# Side-chain changes in a minibinder against a molybdenum cofactor guanylyltransferase

The surface covered by this binder combined the target's N-terminal segment, a neighbouring loop, and the end of a helix with the loop that follows it. It offered hydrophobic patches interspersed with charged side chains and exposed backbone. The target was a probable molybdenum cofactor guanylyltransferase from Oscillatoriales, and the binder was a 71-residue minibinder that met it with two helices.

Target sequence: MADNFLAALILAGGRSSRMGRDKALIPVAGVPLLRRVVEAAGSCSQQVYVLTPWPERYQAVGASYNLLMETNPGQGPMVALATGLSQIDCLWLLLLACDLPQLQPDILRGWKEQLTVVPPSHLAMIPRHGSRWEPLCGFYRHQALESLQEFMATGERSLQRWLDQVPVTPISVVTVESQMLLNCNTPEDLRAIASEGTSADL

Starting binder sequence: SEEARRKERLERENLAEWEEFNARVRRRDAREAARTGASEEEARAVAREGREDSRNSVASFERMFEALRRQ

The predicted pose of the binder on its target:
């Protein structure tokens, strides 16, 4: 039986209008972006899911993961998170955007180890930069589902606002870890990441 | 020390939460097996497997805590 302490949920297949194509499938140094994120998540958990409205689009990515159908696409990341918490049997869910090409397995494993001392009343453990949370690279306790559902019933959809209102353990992010949270939003971002990857290897 | 005792308490509370979470999942699975027309024997088999998996999951969780303590 697989360990259900931690599962990972990667959000794929949202609009990528700035790039004109599906960002998750764009190679960075020869590796599709989604594959990089899946493999990093795999270092923390044997239970890796990709949530997408187009499950067939990602079957050829070449990494080990489970596909989860997004039945209400276009509703934003809070709805996606609630879907994952409702359908995946895990005490903790690591929520990841697919556009994190610099995600580092060692840092994620270190954060996972901190889950064992998060107070049970805290619904999430999330990186924080000053007053801003990083909700799409963070851990959500299964019990957060009820709170998310109550929040959404009021018409609210902002993960930032929800995290400001509930008990959360912040992850203090130092300079190295902040690079891991850098999203890939433009062709220039992709070129910069490819260059740094080549330089670091050298 | 007070910090060490706090950490140990939180670890125990989180382990207990994980045990309860797993128990709820197994109860749900047993109810689903019964609802879909599984025989009473099949439903009992699902319940036996769930108890065994719970013990295995607790042992796995405890090994994770032990490994962390050695670091």
């Amino acid at each position: 039986m697989a360990d259900n302490f931690l599962a990972a949920l990667i959000l794929a297949g949202g609009r990528s209008s700035r790039m004109g194509r599906d960002k998750a499938l764009i190679p960075v140094a020869g590796v599709p972006l989604l594959r990089r994120v899946v493999e990093a998540a795999g270092s923390c958990s044997q239970q890796v899911y990709v949530l997408t409205p187009w499950p067939e689009r990602y079957q050829a990515v070449g990494a080990s993961y489970n596909l989860l159908m997004e039945t209400n696409p276009g509703q934003g990341p809070m709805v996606a998170l609630a879907t994952g918490l409702s359908q995946i049997d895990c005490l903790w869910l690591l929520l990841l955007a697919c556009d994190l090409p610099q995600l580092q397995p060692d840092i994620l494993r270190g954060w996972k180890e901190q889950l064992t001392v998060v107070p049970p009343s805290h619904l999430a453990m999330i990186p924080r930069h000053g007053s801003r949370w990083e909700p799409l690279c963070g851990f959500y306790r299964h019990q957060a589902l009820e709170s998310l559902q109550e929040f959404m019933a009021t018409g609210e959809r902002s993960l930032q606002r929800w995290l400001d209102q509930v008990p959360v353990t912040p992850i203090s992010v130092v300079t190295v870890e902040s690079q891991m949270l850098l999203n890939c939003n433009t062709p220039e971002d992709l070129r910069a990441i490819a260059s740094e990857g080549t330089s670091a290897d050298l | 020390s007070e910090e060490a005792r706090r950490k140990e308490r939180l670890e125990r509370e989180n382990l207990a939460e994980w045990e309860e979470f797993n128990a709820r999942v197994r109860r749900r699975d047993a109810r689903e097996a019964a609802r879909t027309g599984a025989s009473e024997e099949e439903a009992r088999a699902v319940a036996r497997e769930g108890r065994e998996d719970s013990r295995n999951s607790v042992a796995s969780f405890e090994r994770m805590f032990e490994a962390l303590r050695r670091q």

All structures and binding outcomes described here were computed, and none rests on a laboratory measurement. Each variant was built from, and compared with, the best design up to that point, called the working design. Changes always refer to binder residues.

## 1. Asn14Tyr and Phe65Met

Combining Asn14Tyr with Phe65Met produced a large predicted loss. On binder helix 1, Asn14 had hydrogen-bonded to target Arg141 and the backbone of target Thr116 and Val118, while Phe65 on helix 2 rested against that same threonine. The variant could not be placed reliably on the target. A bulky tyrosine may not have fitted so close to the target backbone, but neither change was tested alone.

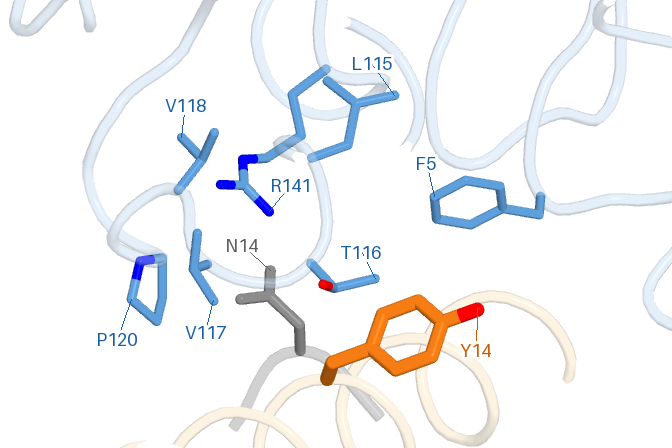
Asn14Tyr, with the old side chain in gray, the new one in orange, and target residues including Thr116, Val118 and Arg141 in blue. The close-ups each come from a single predicted structure, whose polar contacts are dashed; the description keeps to bonds found in a majority of the models.

## 2. Phe21Arg

With Phe21Arg, predicted affinity fell sharply. The phenylalanine on helix 1 had lain against target Asp89, Cys90, Leu91 and His142, and its replacement left no trustworthy model of the complex. Despite the nearby aspartate, this patch apparently suited an aromatic ring better than a flexible, positively charged chain.

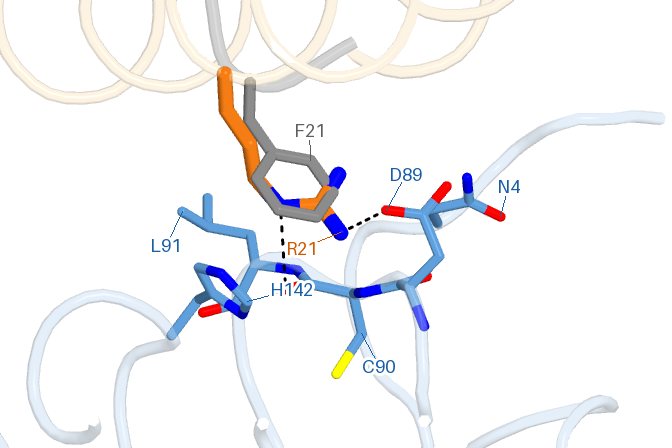
Phe21Arg beside target Asp89, Cys90, Leu91 and His142.

## 3. Trp18Leu

Trp18Leu greatly improved predicted binding and entered the working design. The tryptophan on helix 1 had touched target Asp3, Phe5 and Leu91, and leucine kept the hydrophobic partners while giving up the aspartate. Binder Phe21, Glu52 and Asp53 gained contacts with target Asn4, Met1 and Ala2, respectively. The smaller side chain probably let the target's N-terminus settle closer.

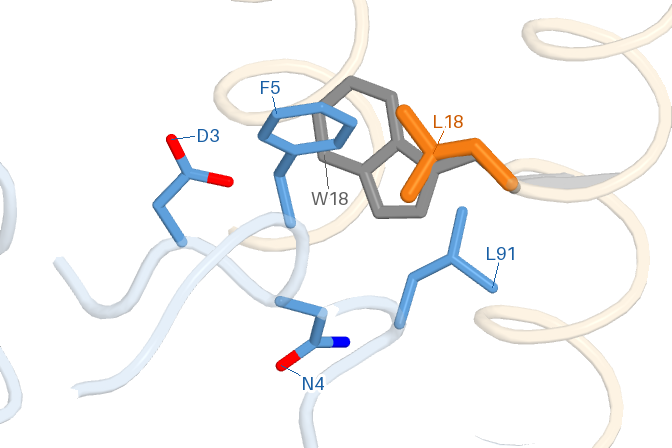
Trp18Leu with target Asp3, Asn4, Phe5 and Leu91.

## 4. Arg24Leu

Arg24Leu was predicted to be strongly damaging. Neither side chain at this helix 1 position made a persistent contact with the target, so direct contacts did not explain the result. Elsewhere, binder Phe21 lost target Leu91 and packing against target Met1 and Ala2 lapsed, although binder Glu11 gained contact with target Thr116 and Val117.

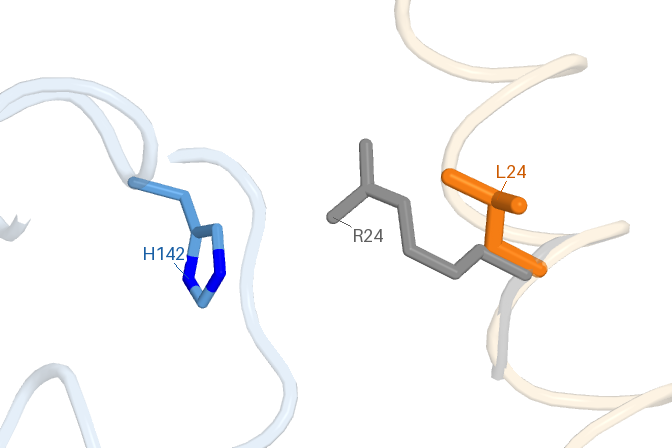
Arg24Leu shown with target His142.

## 5. Asp53Val and Met64Trp

The predicted effect of Asp53Val with Met64Trp was negative. On helix 2, Asp53 had hydrogen-bonded to the backbone of target Ala2, and Met64 had nestled among target Phe5, Lys112, Glu113 and Thr116. The binder adopted a different pose, in which neither new residue held a lasting contact. Crowding by tryptophan or loss of the hydrogen bond could have been responsible.

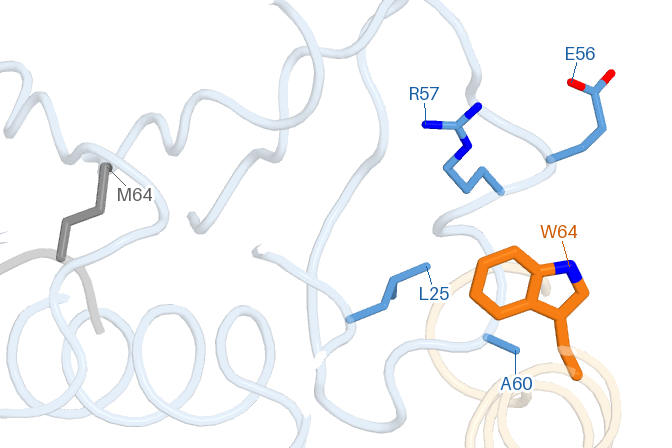
Met64Trp, with the old binder overlaid on the new pose, near target Leu25, Glu56, Arg57 and Ala60.

## 6. Leu10Val and Val25Asn

Leu10Val and Val25Asn left predicted binding essentially unchanged and were not kept. At binder position 10, the shorter valine still reached target Val117 but no longer Pro119. Further along helix 1, Asn25 replaced packing against target Asp89 with a hydrogen bond. The effects may have been small, or may have cancelled.

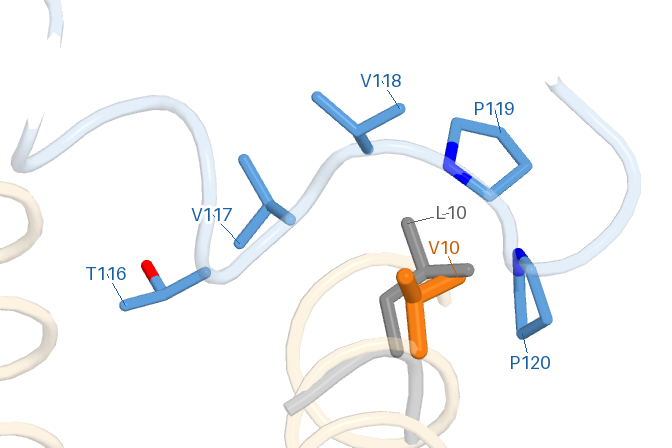
Leu10Val alongside the target stretch from Thr116 to Pro120.

## 7. Phe61Ser

Phe61Ser reduced predicted binding. The ring on helix 2 had covered target Phe5 and Thr116, whereas serine made no consistent contact, and binder Phe21 also lost its contact with target Leu91. A small polar side chain presumably could not replace the nonpolar surface that phenylalanine buried.

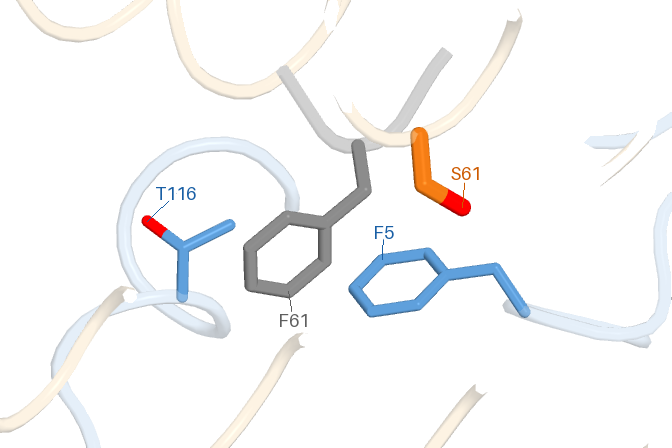
Phe61Ser opposite target Phe5 and Thr116.

## 8. Glu11Phe and Ser60Arg

Together, Glu11Phe and Ser60Arg gave a predicted gain, and both joined the working design. On helix 2, Ser60 had only grazed target Asp3, but arginine lay against it and formed a salt bridge. Binder position 11 stayed peripheral, with glutamate brushing target Thr116 and phenylalanine brushing Thr116 and Val117. The salt bridge was the most visible difference, but the pairing left the source of the gain uncertain.

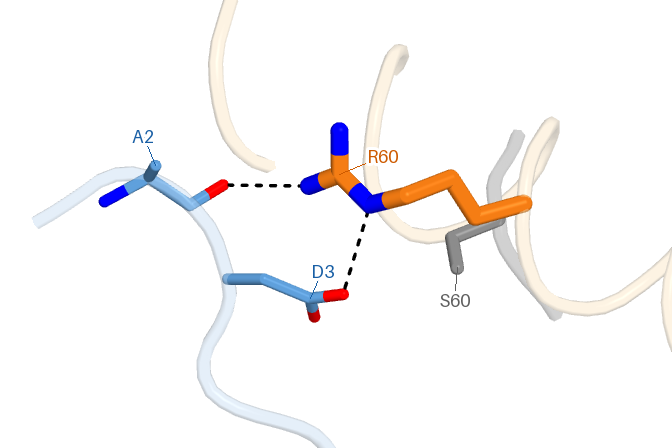
Ser60Arg next to target Ala2 and Asp3.

## 9. Asp53Arg and Met64Ala

Predicted affinity rose with Asp53Arg and Met64Ala, and both were carried forward. Where Asp53 had touched only target Ala2, arginine stretched along Ala2, Asp3 and Asn4. It also hydrogen-bonded to target Asn4 and Gln47 and to the backbone of target Asp3 and Asp89. Binder Ala64 kept target Phe5 and Glu113 but gave up Lys112 and Thr116.

Nearby, binder Asn56 and Ser57 gained hydrogen bonds to the target's N-terminal backbone. A long, positive hydrogen-bond donor plausibly suited this acidic region better than aspartate, although its contribution was not separated from that of the alanine.

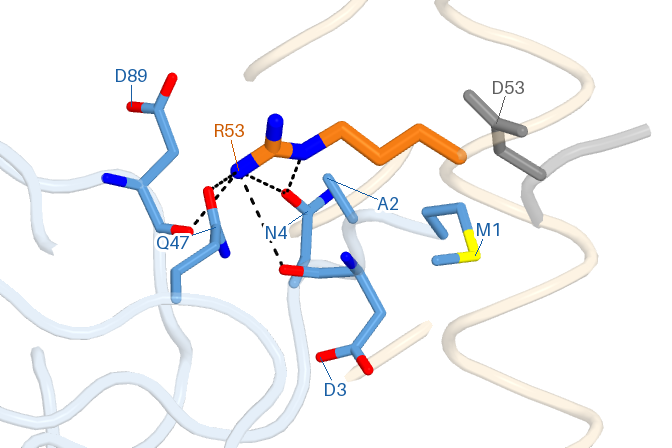
Asp53Arg among target Ala2, Asp3, Asn4, Gln47 and Asp89.

## 10. Asn56Ser and Arg60Gln

The pair Asn56Ser and Arg60Gln was predicted to be tolerated, and the working design stayed as it was. Binder position 56 exchanged a hydrogen bond to the backbone of target Ala2 for contact with Met1. Binder Gln60 only skimmed the surface, losing arginine's salt bridge to target Asp3 and its hydrogen bond to the Met1 backbone. These polar links seemed dispensable in this background.

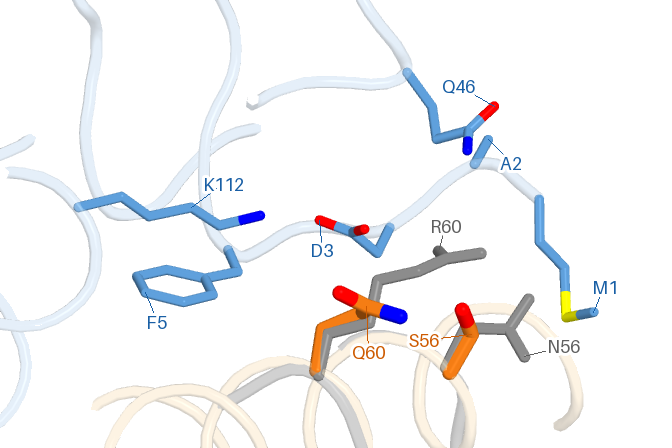
Arg60Gln and Asn56Ser with target Met1, Ala2, Asp3 and Gln46.

## 11. Ser57Arg and Ala67Tyr

Predicted affinity held about level with Ser57Arg and Ala67Tyr, so neither was adopted. On helix 2, Arg57 lost serine's hydrogen bond to the backbone of target Asn4 but lay against Asn4 and Phe5. Binder Tyr67 touched target Glu113, as alanine had. Helix 1 lost contacts with target Asn4, perhaps offset by gains such as a salt bridge from binder Arg53 to target Asp3.

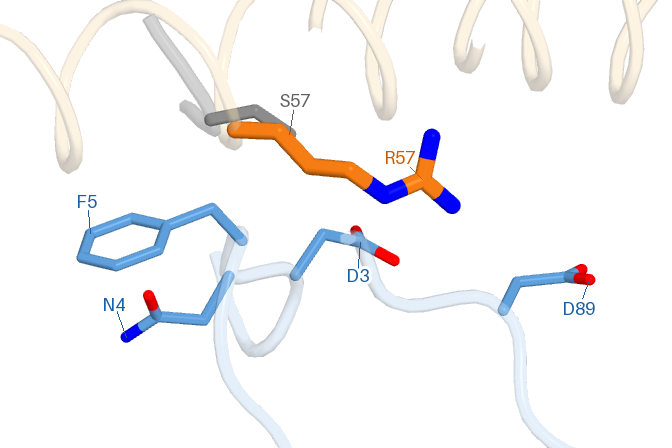
Ser57Arg near target Asp3, Asn4, Phe5 and Asp89.

## 12. Glu17Leu and Glu19Arg

Glu17Leu with Glu19Arg had a roughly neutral predicted effect and was set aside. On helix 1, Glu17 had touched target Leu91 and formed a salt bridge with Arg141, whereas leucine leaned on target Pro120. Neither residue at binder position 19 engaged the target steadily. Exposed salt bridges often contribute little because water competes for both charges, which may have applied here.

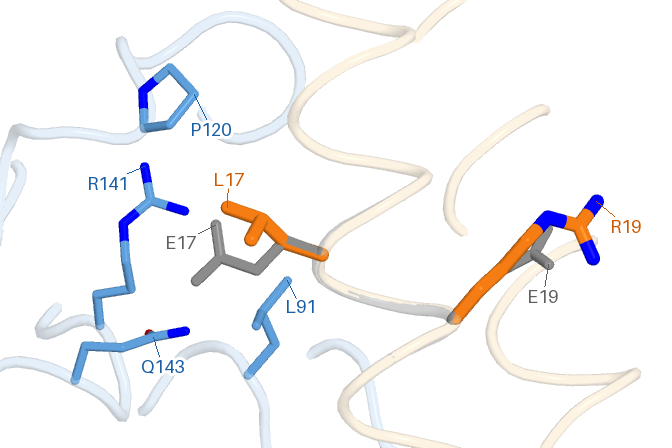
Glu17Leu and Glu19Arg with target Leu91, Pro120, Arg141 and Gln143.

## 13. Asn22Gln and Asn56Gln

Asn22Gln and Asn56Gln brought no clear predicted gain or loss and were not retained. The asparagines had hydrogen-bonded to target Asn4 and the backbone of target Ala2, respectively, while the longer glutamines simply rested against target Asn4 and Met1. Binder Arg53 and Arg60 also lost hydrogen bonding, and binder Ser57 gained a bond to target Asp3. The target's N-terminus appeared to accept several comparable arrangements.

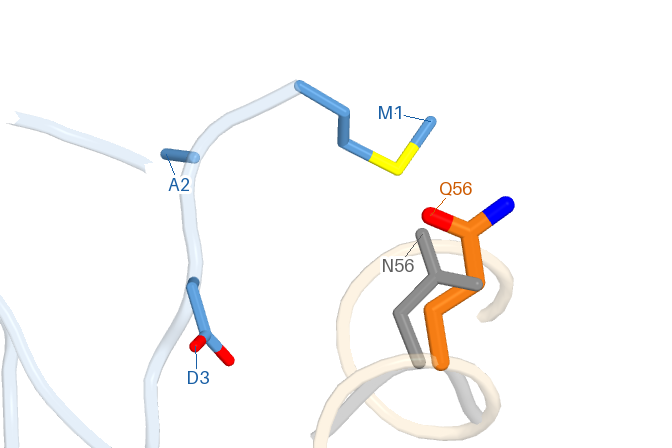
Asn56Gln beside target Met1, Ala2 and Asp3.

## 14. Asn14Ile

After Asn14Ile, predicted binding was about the same, and the working design kept asparagine. Isoleucine gave up the hydrogen bonds to target Thr116, Val118 and Arg141 and instead fitted against Thr116, Val117, Val118 and Pro120. Nonpolar contact apparently compensated. This suggested that the large predicted loss in variant 1 involved tyrosine's bulk or Phe65Met, and not missing hydrogen bonds alone.

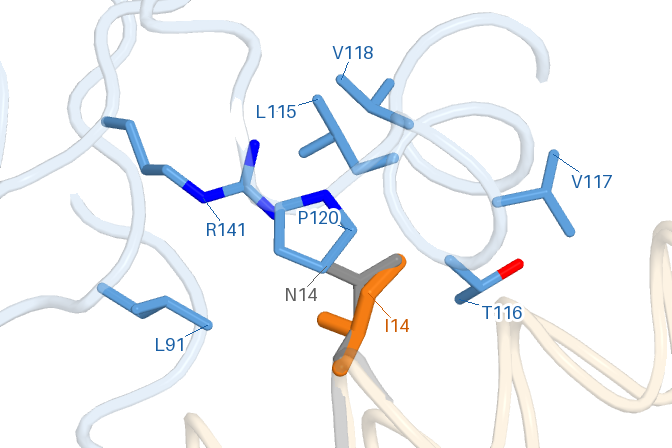
Asn14Ile with target Thr116, Val117, Val118, Pro120 and Arg141.

## 15. Arg60Val

Arg60Val was predicted to be tolerated but offered no advantage, so arginine stayed. Valine made only glancing contact with target Asp3, Phe5 and Lys112, losing the salt bridge and the contacts with target Met1 and Gln46. As in variant 10, binder Arg60 seemed unnecessary at this stage, a further reason not to credit it alone for variant 8.

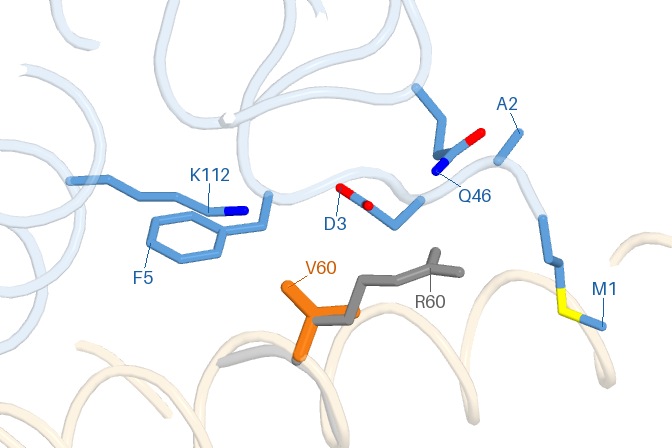
Arg60Val near target Met1, Asp3, Phe5, Gln46 and Lys112.

## 16. Ser57Lys and Ala67Tyr

Ser57Lys with Ala67Tyr greatly reduced predicted binding. Lysine touched target Asp3 in place of serine's contact and backbone hydrogen bond with Asn4, while binder position 67 again kept target Glu113. Binder Leu18 lost its contact with target Asn4, and binder Arg53 lost its hydrogen bond to that residue.

Variant 11 differed only in having arginine at position 57, which pointed to lysine as the cause. Arginine's broad guanidinium group may have maintained packing against target Asn4 and Phe5 that lysine, despite its equal charge, did not supply.

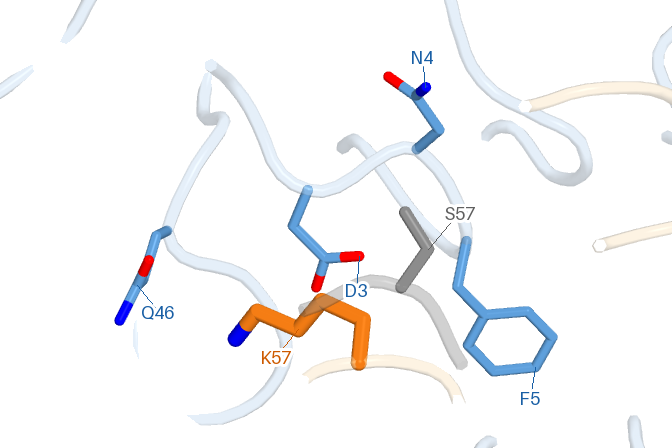
Ser57Lys with target Asp3, Asn4, Phe5 and Gln46.

## The resulting design and the target's preferences

The best design overall was variant 9, which carried Glu11Phe, Trp18Leu, Asp53Arg, Ser60Arg and Met64Ala. Its predicted binding was greatly improved over the start, and its interface was modelled with confidence.

Final binder sequence: SEEARRKERLFRENLAELEEFNARVRRRDAREAARTGASEEEARAVAREGRERSRNSVARFERAFEALRRQ

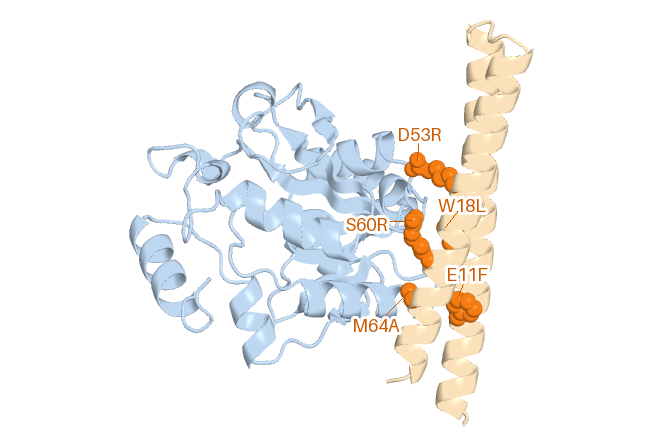
The whole final complex, with the target in pale blue, the binder in pale orange, and side chains that differ from the start as orange spheres.

The predictions favored hydrophobic side chains of the right size on the binder: Phe21 against the target loop around Asp89 and Cys90, Phe61 over target Phe5 and Thr116, and leucine in preference to tryptophan at position 18, beside target Leu91. They also favored Arg53, introduced together with Ala64, as a hydrogen-bond donor linking the target's N-terminus to its Gln47 and Asp89. Binder position 14 accepted either asparagine or isoleucine, and position 57 accepted serine or arginine, both of which touched target Asn4. Binder positions 10, 17, 22, 25, 56 and 60 tolerated the alternatives tried.

The predictions argued against arginine at binder position 21, serine at 61, lysine at 57, and leucine at 24, even though that position lacked a stable target contact. They also disfavored two combinations whose members were not tested alone: Asn14Tyr with Phe65Met, and Asp53Val with Met64Trp.